Engineering a Minibinder Against a Cyanobacterial Type I Deoxyribonuclease

The target is a type I site-specific deoxyribonuclease from Cyanophyceae, or possibly one domain of it.

Target sequence: MTAIIQANKLNMIDVEHKFSLNQTDDIQFFREWFDGLPEITDIEKQVLDRAKANYLNAIKHREISENLVKMTVIAPLLAWANFYQLPFDIVDENSIDVSVETQDEIIKGRIDIIVFKHHLWLLVIESKNAGLSIINGIPQALTYMMTNPHPEQPIFGLVTNGDDFQFIKLVKQNLPEYALSKKFTISNPQTNELYHVLSILKKLGQVIN

Starting minibinder, 65 residues: SAEEIIKEIKEDFEEIKKLFPPDESLSEEIEQIIEGGKRYVINYNIVRDKYGRKLIFRRKILVPN

The site centres on an exposed stretch of target backbone, Ser95 to Glu101, which pairs with the binder's third strand. From this strand, Leu55 and Phe57 face nonpolar target surface, while Arg58 and Arg59 meet aspartates. The binder's helix lies against the target loops bearing His119 and Pro149 to Pro151.

All structures and outcomes here come from computational prediction, and none from an assay. Each step edits the parent sequence, meaning the best design so far.

Step 1. L26R/R53L greatly weakens predicted affinity for the target. In the parent sequence, Arg53 hydrogen-bonds to the backbone of target Lys18 and rests against Phe19 and Thr102, while binder Leu26 only grazes target Pro149. The variant cannot be placed reliably. A leucine side chain cannot supply that hydrogen bond, a plausible cost, although Arg26 may also contribute.

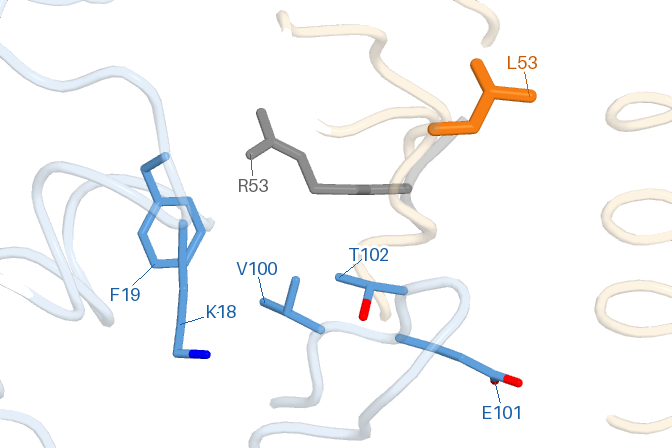
R53L near target Lys18, Phe19 and Thr102, with the old side chain gray, the new one orange and target residues blue. The close-ups each come from a single predicted structure, whose polar contacts are dashed; the text goes by what most predictions agree on, which may be fewer bonds.

Step 2. Taken as a set, F20Q/E28Y/N43L appears binding-neutral in the model. Binder loop position 20 gives up its contact with target Pro151, while binder Phe57 gains one with target Ile111. Strand positions 28 and 43 have no stable target partner before or after. The parent sequence stands.

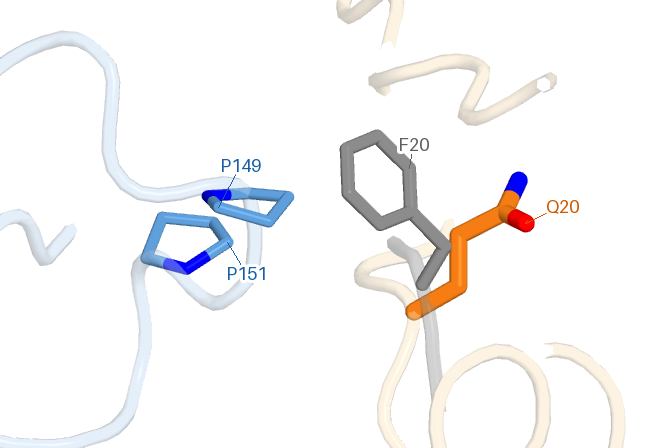
F20Q beside target Pro149 and Pro151.

Step 3. If D12L/F20Q/N45T is introduced, binding is predicted to stay about the same. On the binder helix, Leu12 touches target His119 without the aspartate's hydrogen bond, suggesting that this bond is dispensable. Binder Thr45 still meets target Pro149, and position 20 again loses Pro151. The edits are not kept.

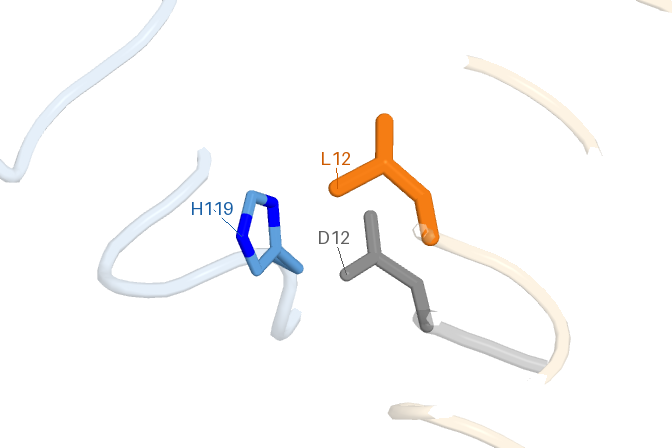
D12L beside target His119.

Step 4. F13V/F57L/L62E renders the binder neither more nor less potent in the prediction, and is set aside. The smaller Leu57 retains target Ile96 and Trp121 but loses Phe116, while binder positions 13 and 62 make no lasting contact. A new salt bridge from binder Lys54 to target Glu101 may offset the reduced packing.

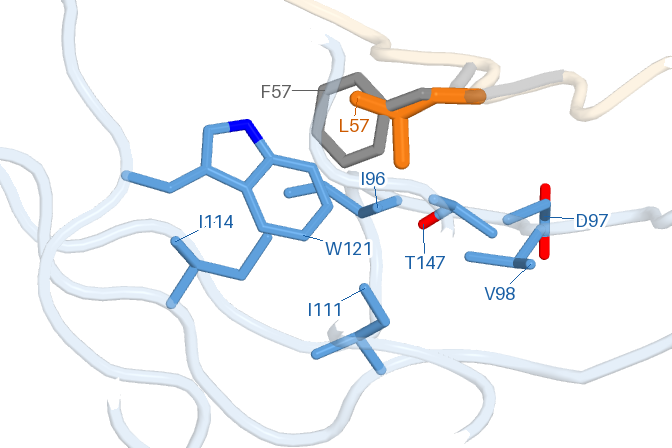
F57L among target Ile96, Ile111, Ile114 and Trp121.

Step 5. Under E8D/I56V/R58Y, interaction with the target is predicted to be disfavored. In the parent sequence, Glu8 hydrogen-bonds to target His119, Ile56 lies against target Glu101, and Arg58 forms a salt bridge with target Asp97. Shortening two side chains and removing a positive charge could disturb all of these, but no dependable complex emerges to distinguish the effects.

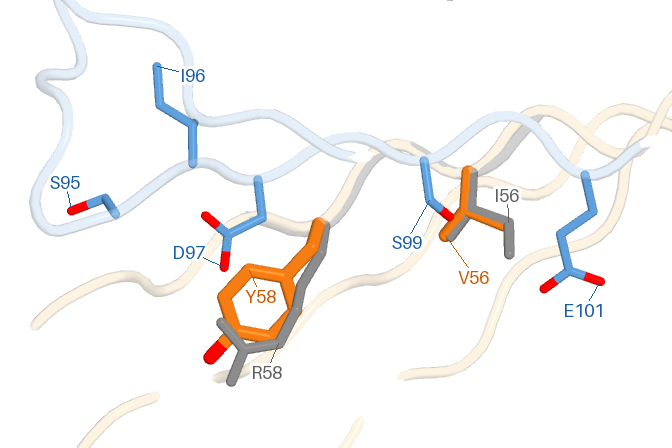
R58Y and I56V along target Asp97, Ser99 and Glu101.

Step 6. With D12H/K54H/R59L, computed affinity is sharply diminished relative to the parent sequence. The original residues contact target His119, Glu101 and Asp89, respectively. Leucine cannot reproduce the salt bridge of Arg59 with Asp89, which may matter, though the variant's placement is too uncertain to confirm this.

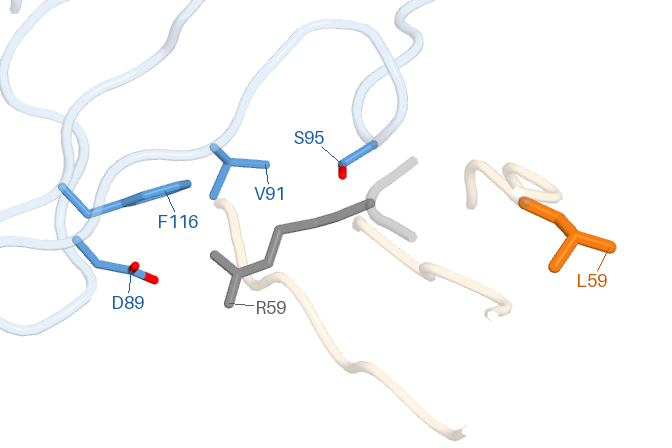
R59L, laid onto the earlier design's pose, near target Asp89 and Phe116.

Step 7. E8S/F57M/R59I weakens predicted affinity. Binder Ser8 no longer holds target His119, and Met57 keeps target Ile96 and Trp121 but exchanges Phe116 for Val98. Binder Ile59 loses both Asp89 and Phe116, merely brushing the target's Ser95 and Ile96. The penalty probably combines lost polar bonds with lost packing.

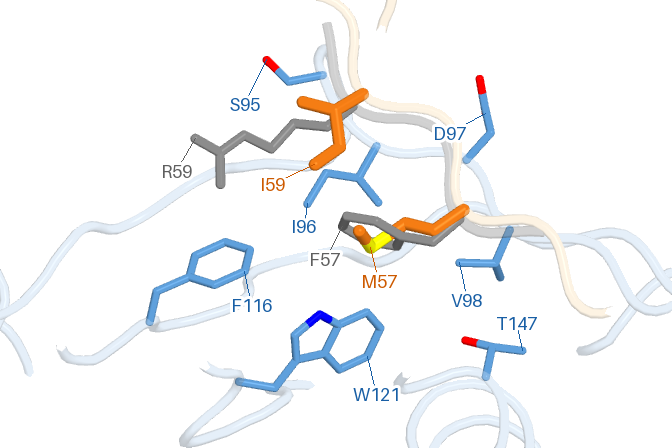
F57M and R59I near target Ile96, Val98, Phe116 and Trp121.

Step 8. Taken as a pair, L55F/R59F appears to disfavor binding strongly in the model. The parent sequence sets Leu55 against target Val100 and Thr147, and Arg59 against target Asp89 and Phe116. The variant has no trustworthy binding geometry, so the effect of added bulk cannot be separated here from that of the missing charge.

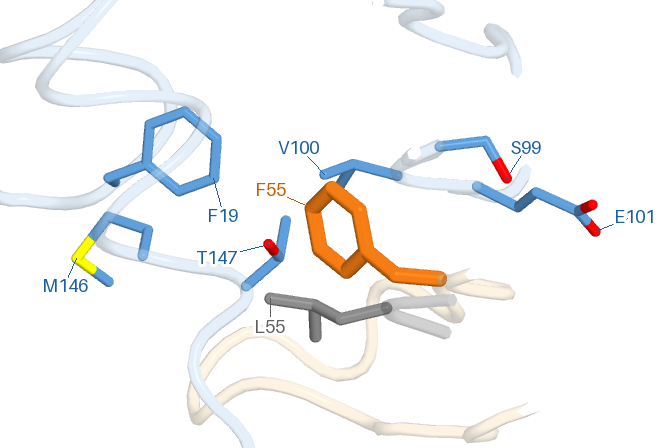
L55F, laid onto the earlier design's pose, near target Phe19, Val100, Met146 and Thr147.

Step 9. If P21I/I56S is introduced, binding is expected to weaken. Binder loop position 21 shifts from target Pro151 to Glu152. Binder Ser56 keeps the backbone pairing with target Ser99 and adds a hydrogen bond to it, but no longer lies against Glu101. The new bond may be poor compensation for that packing, and removing proline may also loosen the loop.

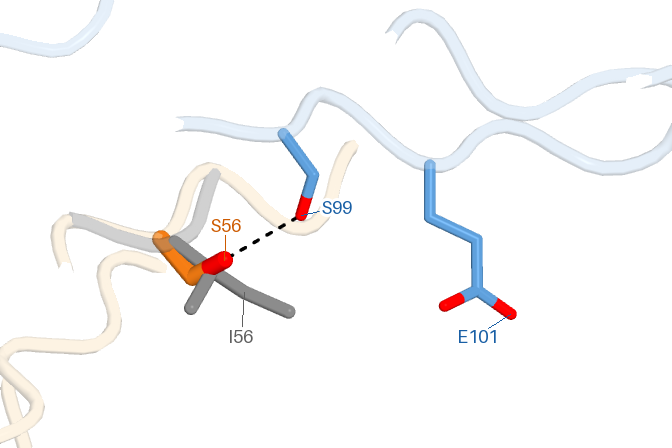
I56S beside target Ser99 and Glu101.

Step 10. I16H/I56L/F57R renders the binder less potent in the prediction. It docks differently: Leu56 takes over target Ile96 and Trp121, Arg57 moves to target Ser99, and helix position 16 loses target His150. A reasonable inference is that the strand shifts to keep a charged side chain out of the hydrophobic pocket.

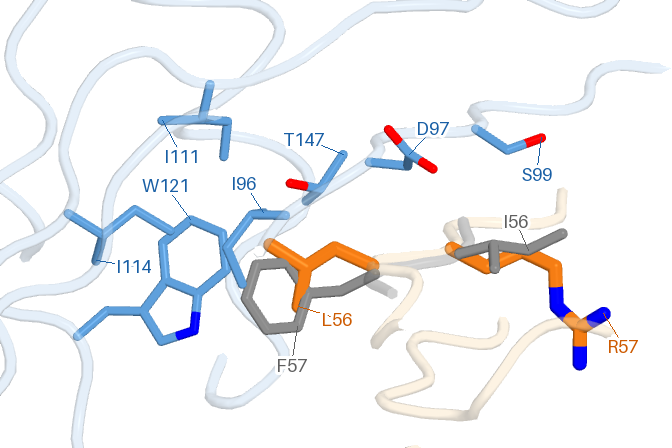
I56L and F57R with target Ile96, Ser99 and Trp121.

Step 11. Under F20Q/N43L/N45T, the modelled interaction is favored, and this variant becomes the parent sequence. Gln20 preserves contact with target Pro151 and hydrogen-bonds to the backbone of Pro149, which a phenyl ring cannot do. Binder Thr45 stays on Pro149, Leu43 has no stable partner, and Lys54 gains a salt bridge to target Glu101. Each edit has already appeared in a neutral step, so the benefit seems to depend on the combination.

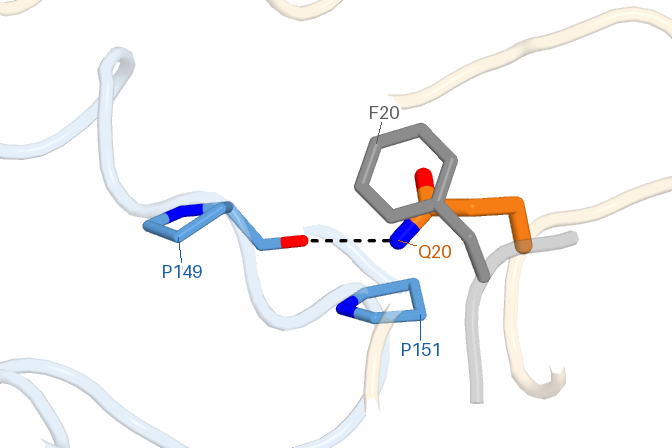
F20Q with target Pro149 and Pro151.

Step 12. With D12E/V47E/L55F, predicted affinity is diminished. On the second strand, Glu47 trades packing against target Pro149 for a salt bridge with Lys172. Binder Glu12 still touches target His119, and Phe55 adds target Phe19. However, binder Leu19 and Gln20 lose their packing on the target's His150–Pro151 loop, which may outweigh the gains.

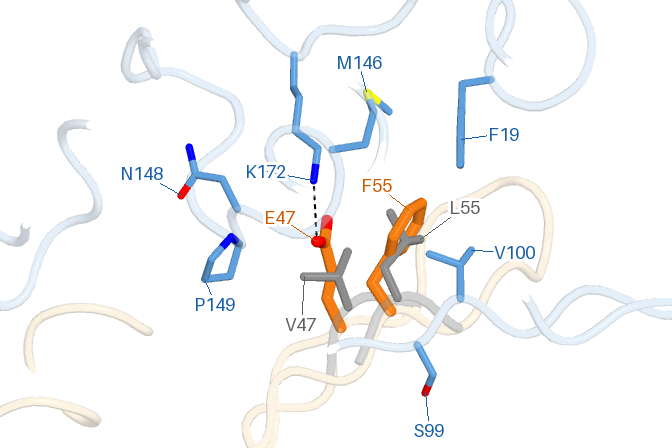
L55F and V47E near target Phe19, Val100, Pro149 and Lys172.

Step 13. S1G/Q20M/E28Q leaves predicted affinity as it is, and is not retained. Met20 still covers target Pro151 but lacks the hydrogen bond to Pro149, so that bond alone is unlikely to explain step 11. Binder positions 1 and 28 form no persistent contacts.

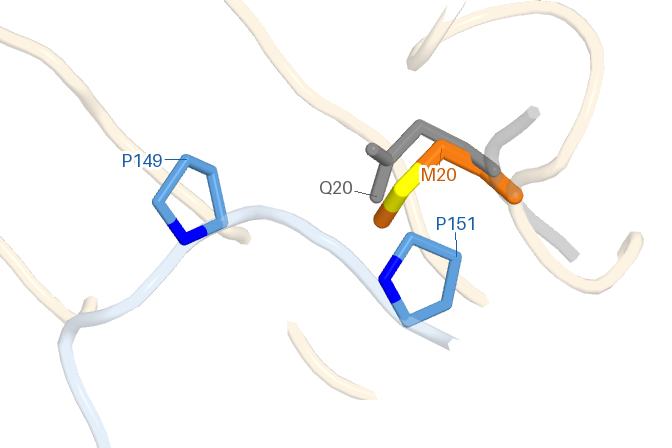
Q20M beside target Pro149 and Pro151.

Step 14. Taken together, I9F/D12L/E28Y appears to favor binding in the model, and all three edits enter the parent sequence. Phe9 reaches target His119, which isoleucine does not, and Leu12 touches target Leu120 as well as His119. Binder Tyr28 finds no steady partner. Broader nonpolar contact from the helix is a likely explanation, although no edit is tested alone.

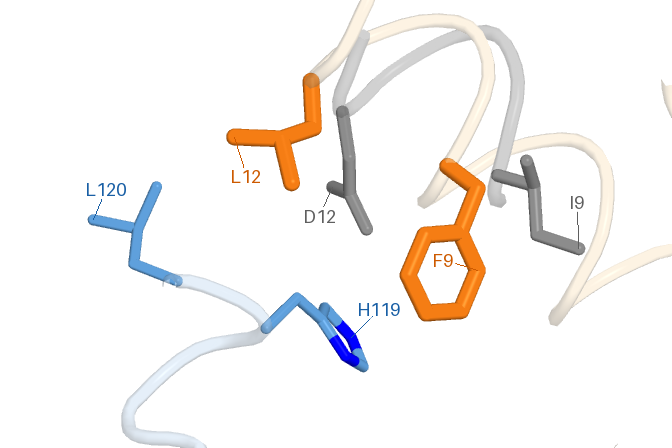
D12L and I9F beside target His119 and Leu120.

Step 15. If I33K/I56T/R59E is introduced, binding is predicted to weaken. Glu59 loses the salt bridge to target Asp89 and the contact with Phe116, and its negative charge may repel the aspartate. Binder Thr56 keeps its backbone pairing but loses target Glu101. Binder position 33 makes no stable contact in either form.

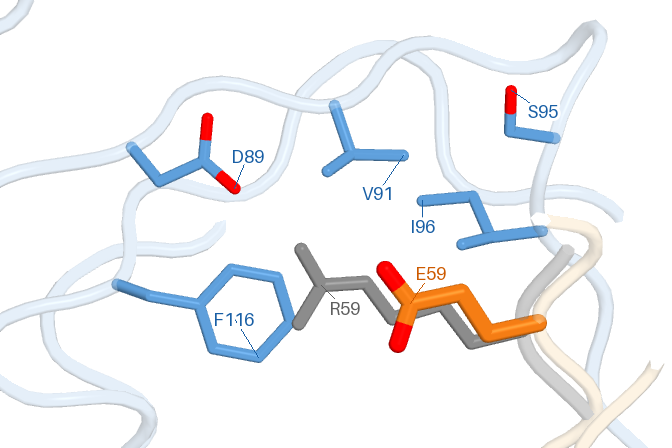
R59E near target Asp89, Ile96 and Phe116.

Step 16. I56N/R59L renders the binder less potent, as computed. Asn56 replaces packing with hydrogen bonds to target Ser99 and Glu101. Binder Leu59 touches target Val91 and Phe116 but cannot pair with Asp89, and binder Leu55 loses target Met146 and Thr147. The new contacts apparently do not repay those given up.

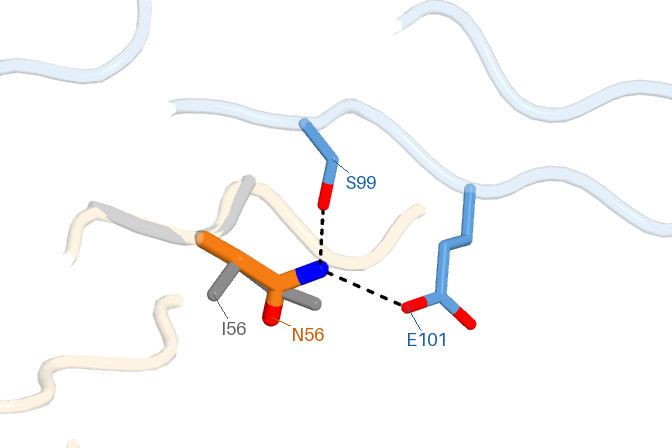
I56N beside target Ser99 and Glu101.

Step 17. Under L55F/K60A, interaction with the target is predicted to be favored, giving a new parent sequence. Phe55 keeps target Val100, Met146 and Thr147 and extends to Phe19, while binder Arg53 gains a hydrogen bond to target Ser20. Ala60 preserves the backbone bond with target Ser95. The larger ring plausibly fills this surface better, suggesting that its companion edits cause the losses in steps 8 and 12, although K60A may share the credit here.

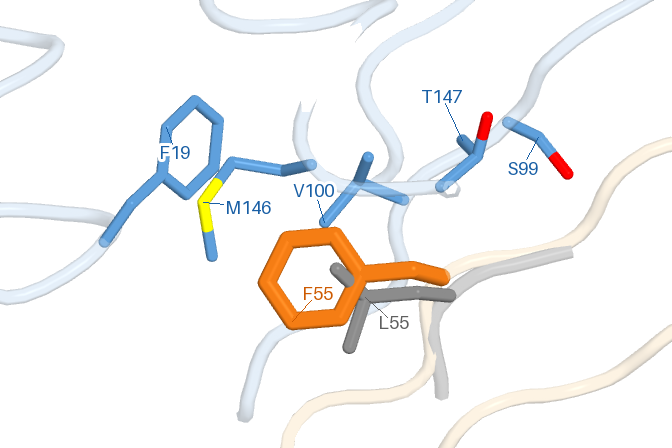
L55F among target Phe19, Val100, Met146 and Thr147.

Step 18. With I16L/V47L/F57Y, predicted affinity falls far below that of the parent sequence. Tyr57 retains target Ile96 and Trp121 but loses Ile111, Ile114, Phe116 and Thr147, perhaps because its hydroxyl is poorly accommodated in a nonpolar pocket. Binder Leu47 leaves target Pro149 and only skims Lys172, which may add to the cost. Binder Leu16 keeps the isoleucine's contacts.

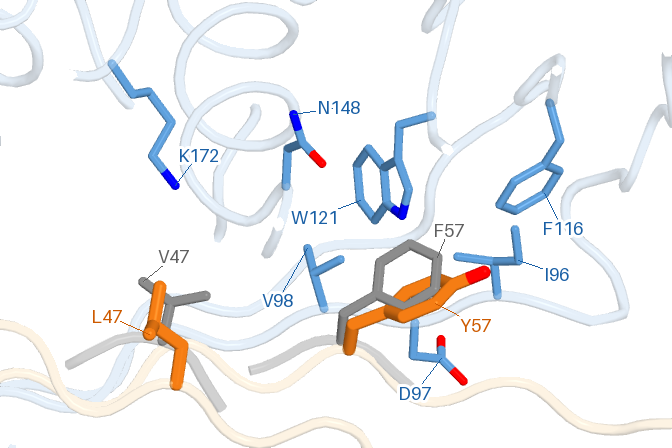
F57Y and V47L near target Ile96, Phe116, Trp121 and Lys172.

The best design is that of step 17. It carries I9F/D12L/F20Q/E28Y/N43L/N45T/L55F/K60A and is predicted to bind far better than the starting design.

Final sequence: SAEEIIKEFKELFEEIKKLQPPDESLSYEIEQIIEGGKRYVILYTIVRDKYGRKFIFRRAILVPN

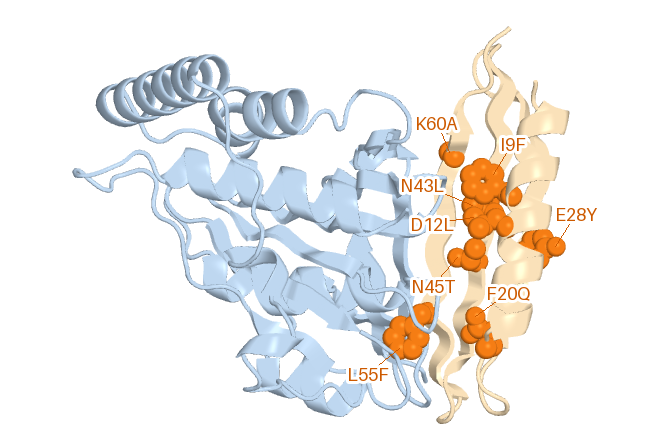
The final complex, with the target pale blue, the binder pale orange and side chains that differ from the start as orange spheres.

The predictions favor a binder whose third strand pairs, through the backbone of positions 54, 56, 58 and 60, with target Glu101, Ser99, Asp97 and Ser95. Side-chain preferences are inferences, since the edits come in groups. Phenylalanine suits binder position 55, against target Phe19 and Val100, and position 57, in the pocket around target Ile96 and Trp121, where leucine is tolerated in one setting. Isoleucine is preferred at 56. Arginines at 53, 58 and 59 supply polar anchors to the target's Lys18 backbone, Asp97 and Asp89, respectively.

Beyond the strand, the predictions favor nonpolar side chains at binder positions 9 and 12 against target His119, and at 16, 19 and 47 against the target's Pro149 to Pro151 loop. Binder position 20 accepts glutamine or methionine. The changes to avoid are removing the positive charge at 59, placing a charge or hydroxyl at 57, and exchanging the packing at 47 or 56 for new polar bonds.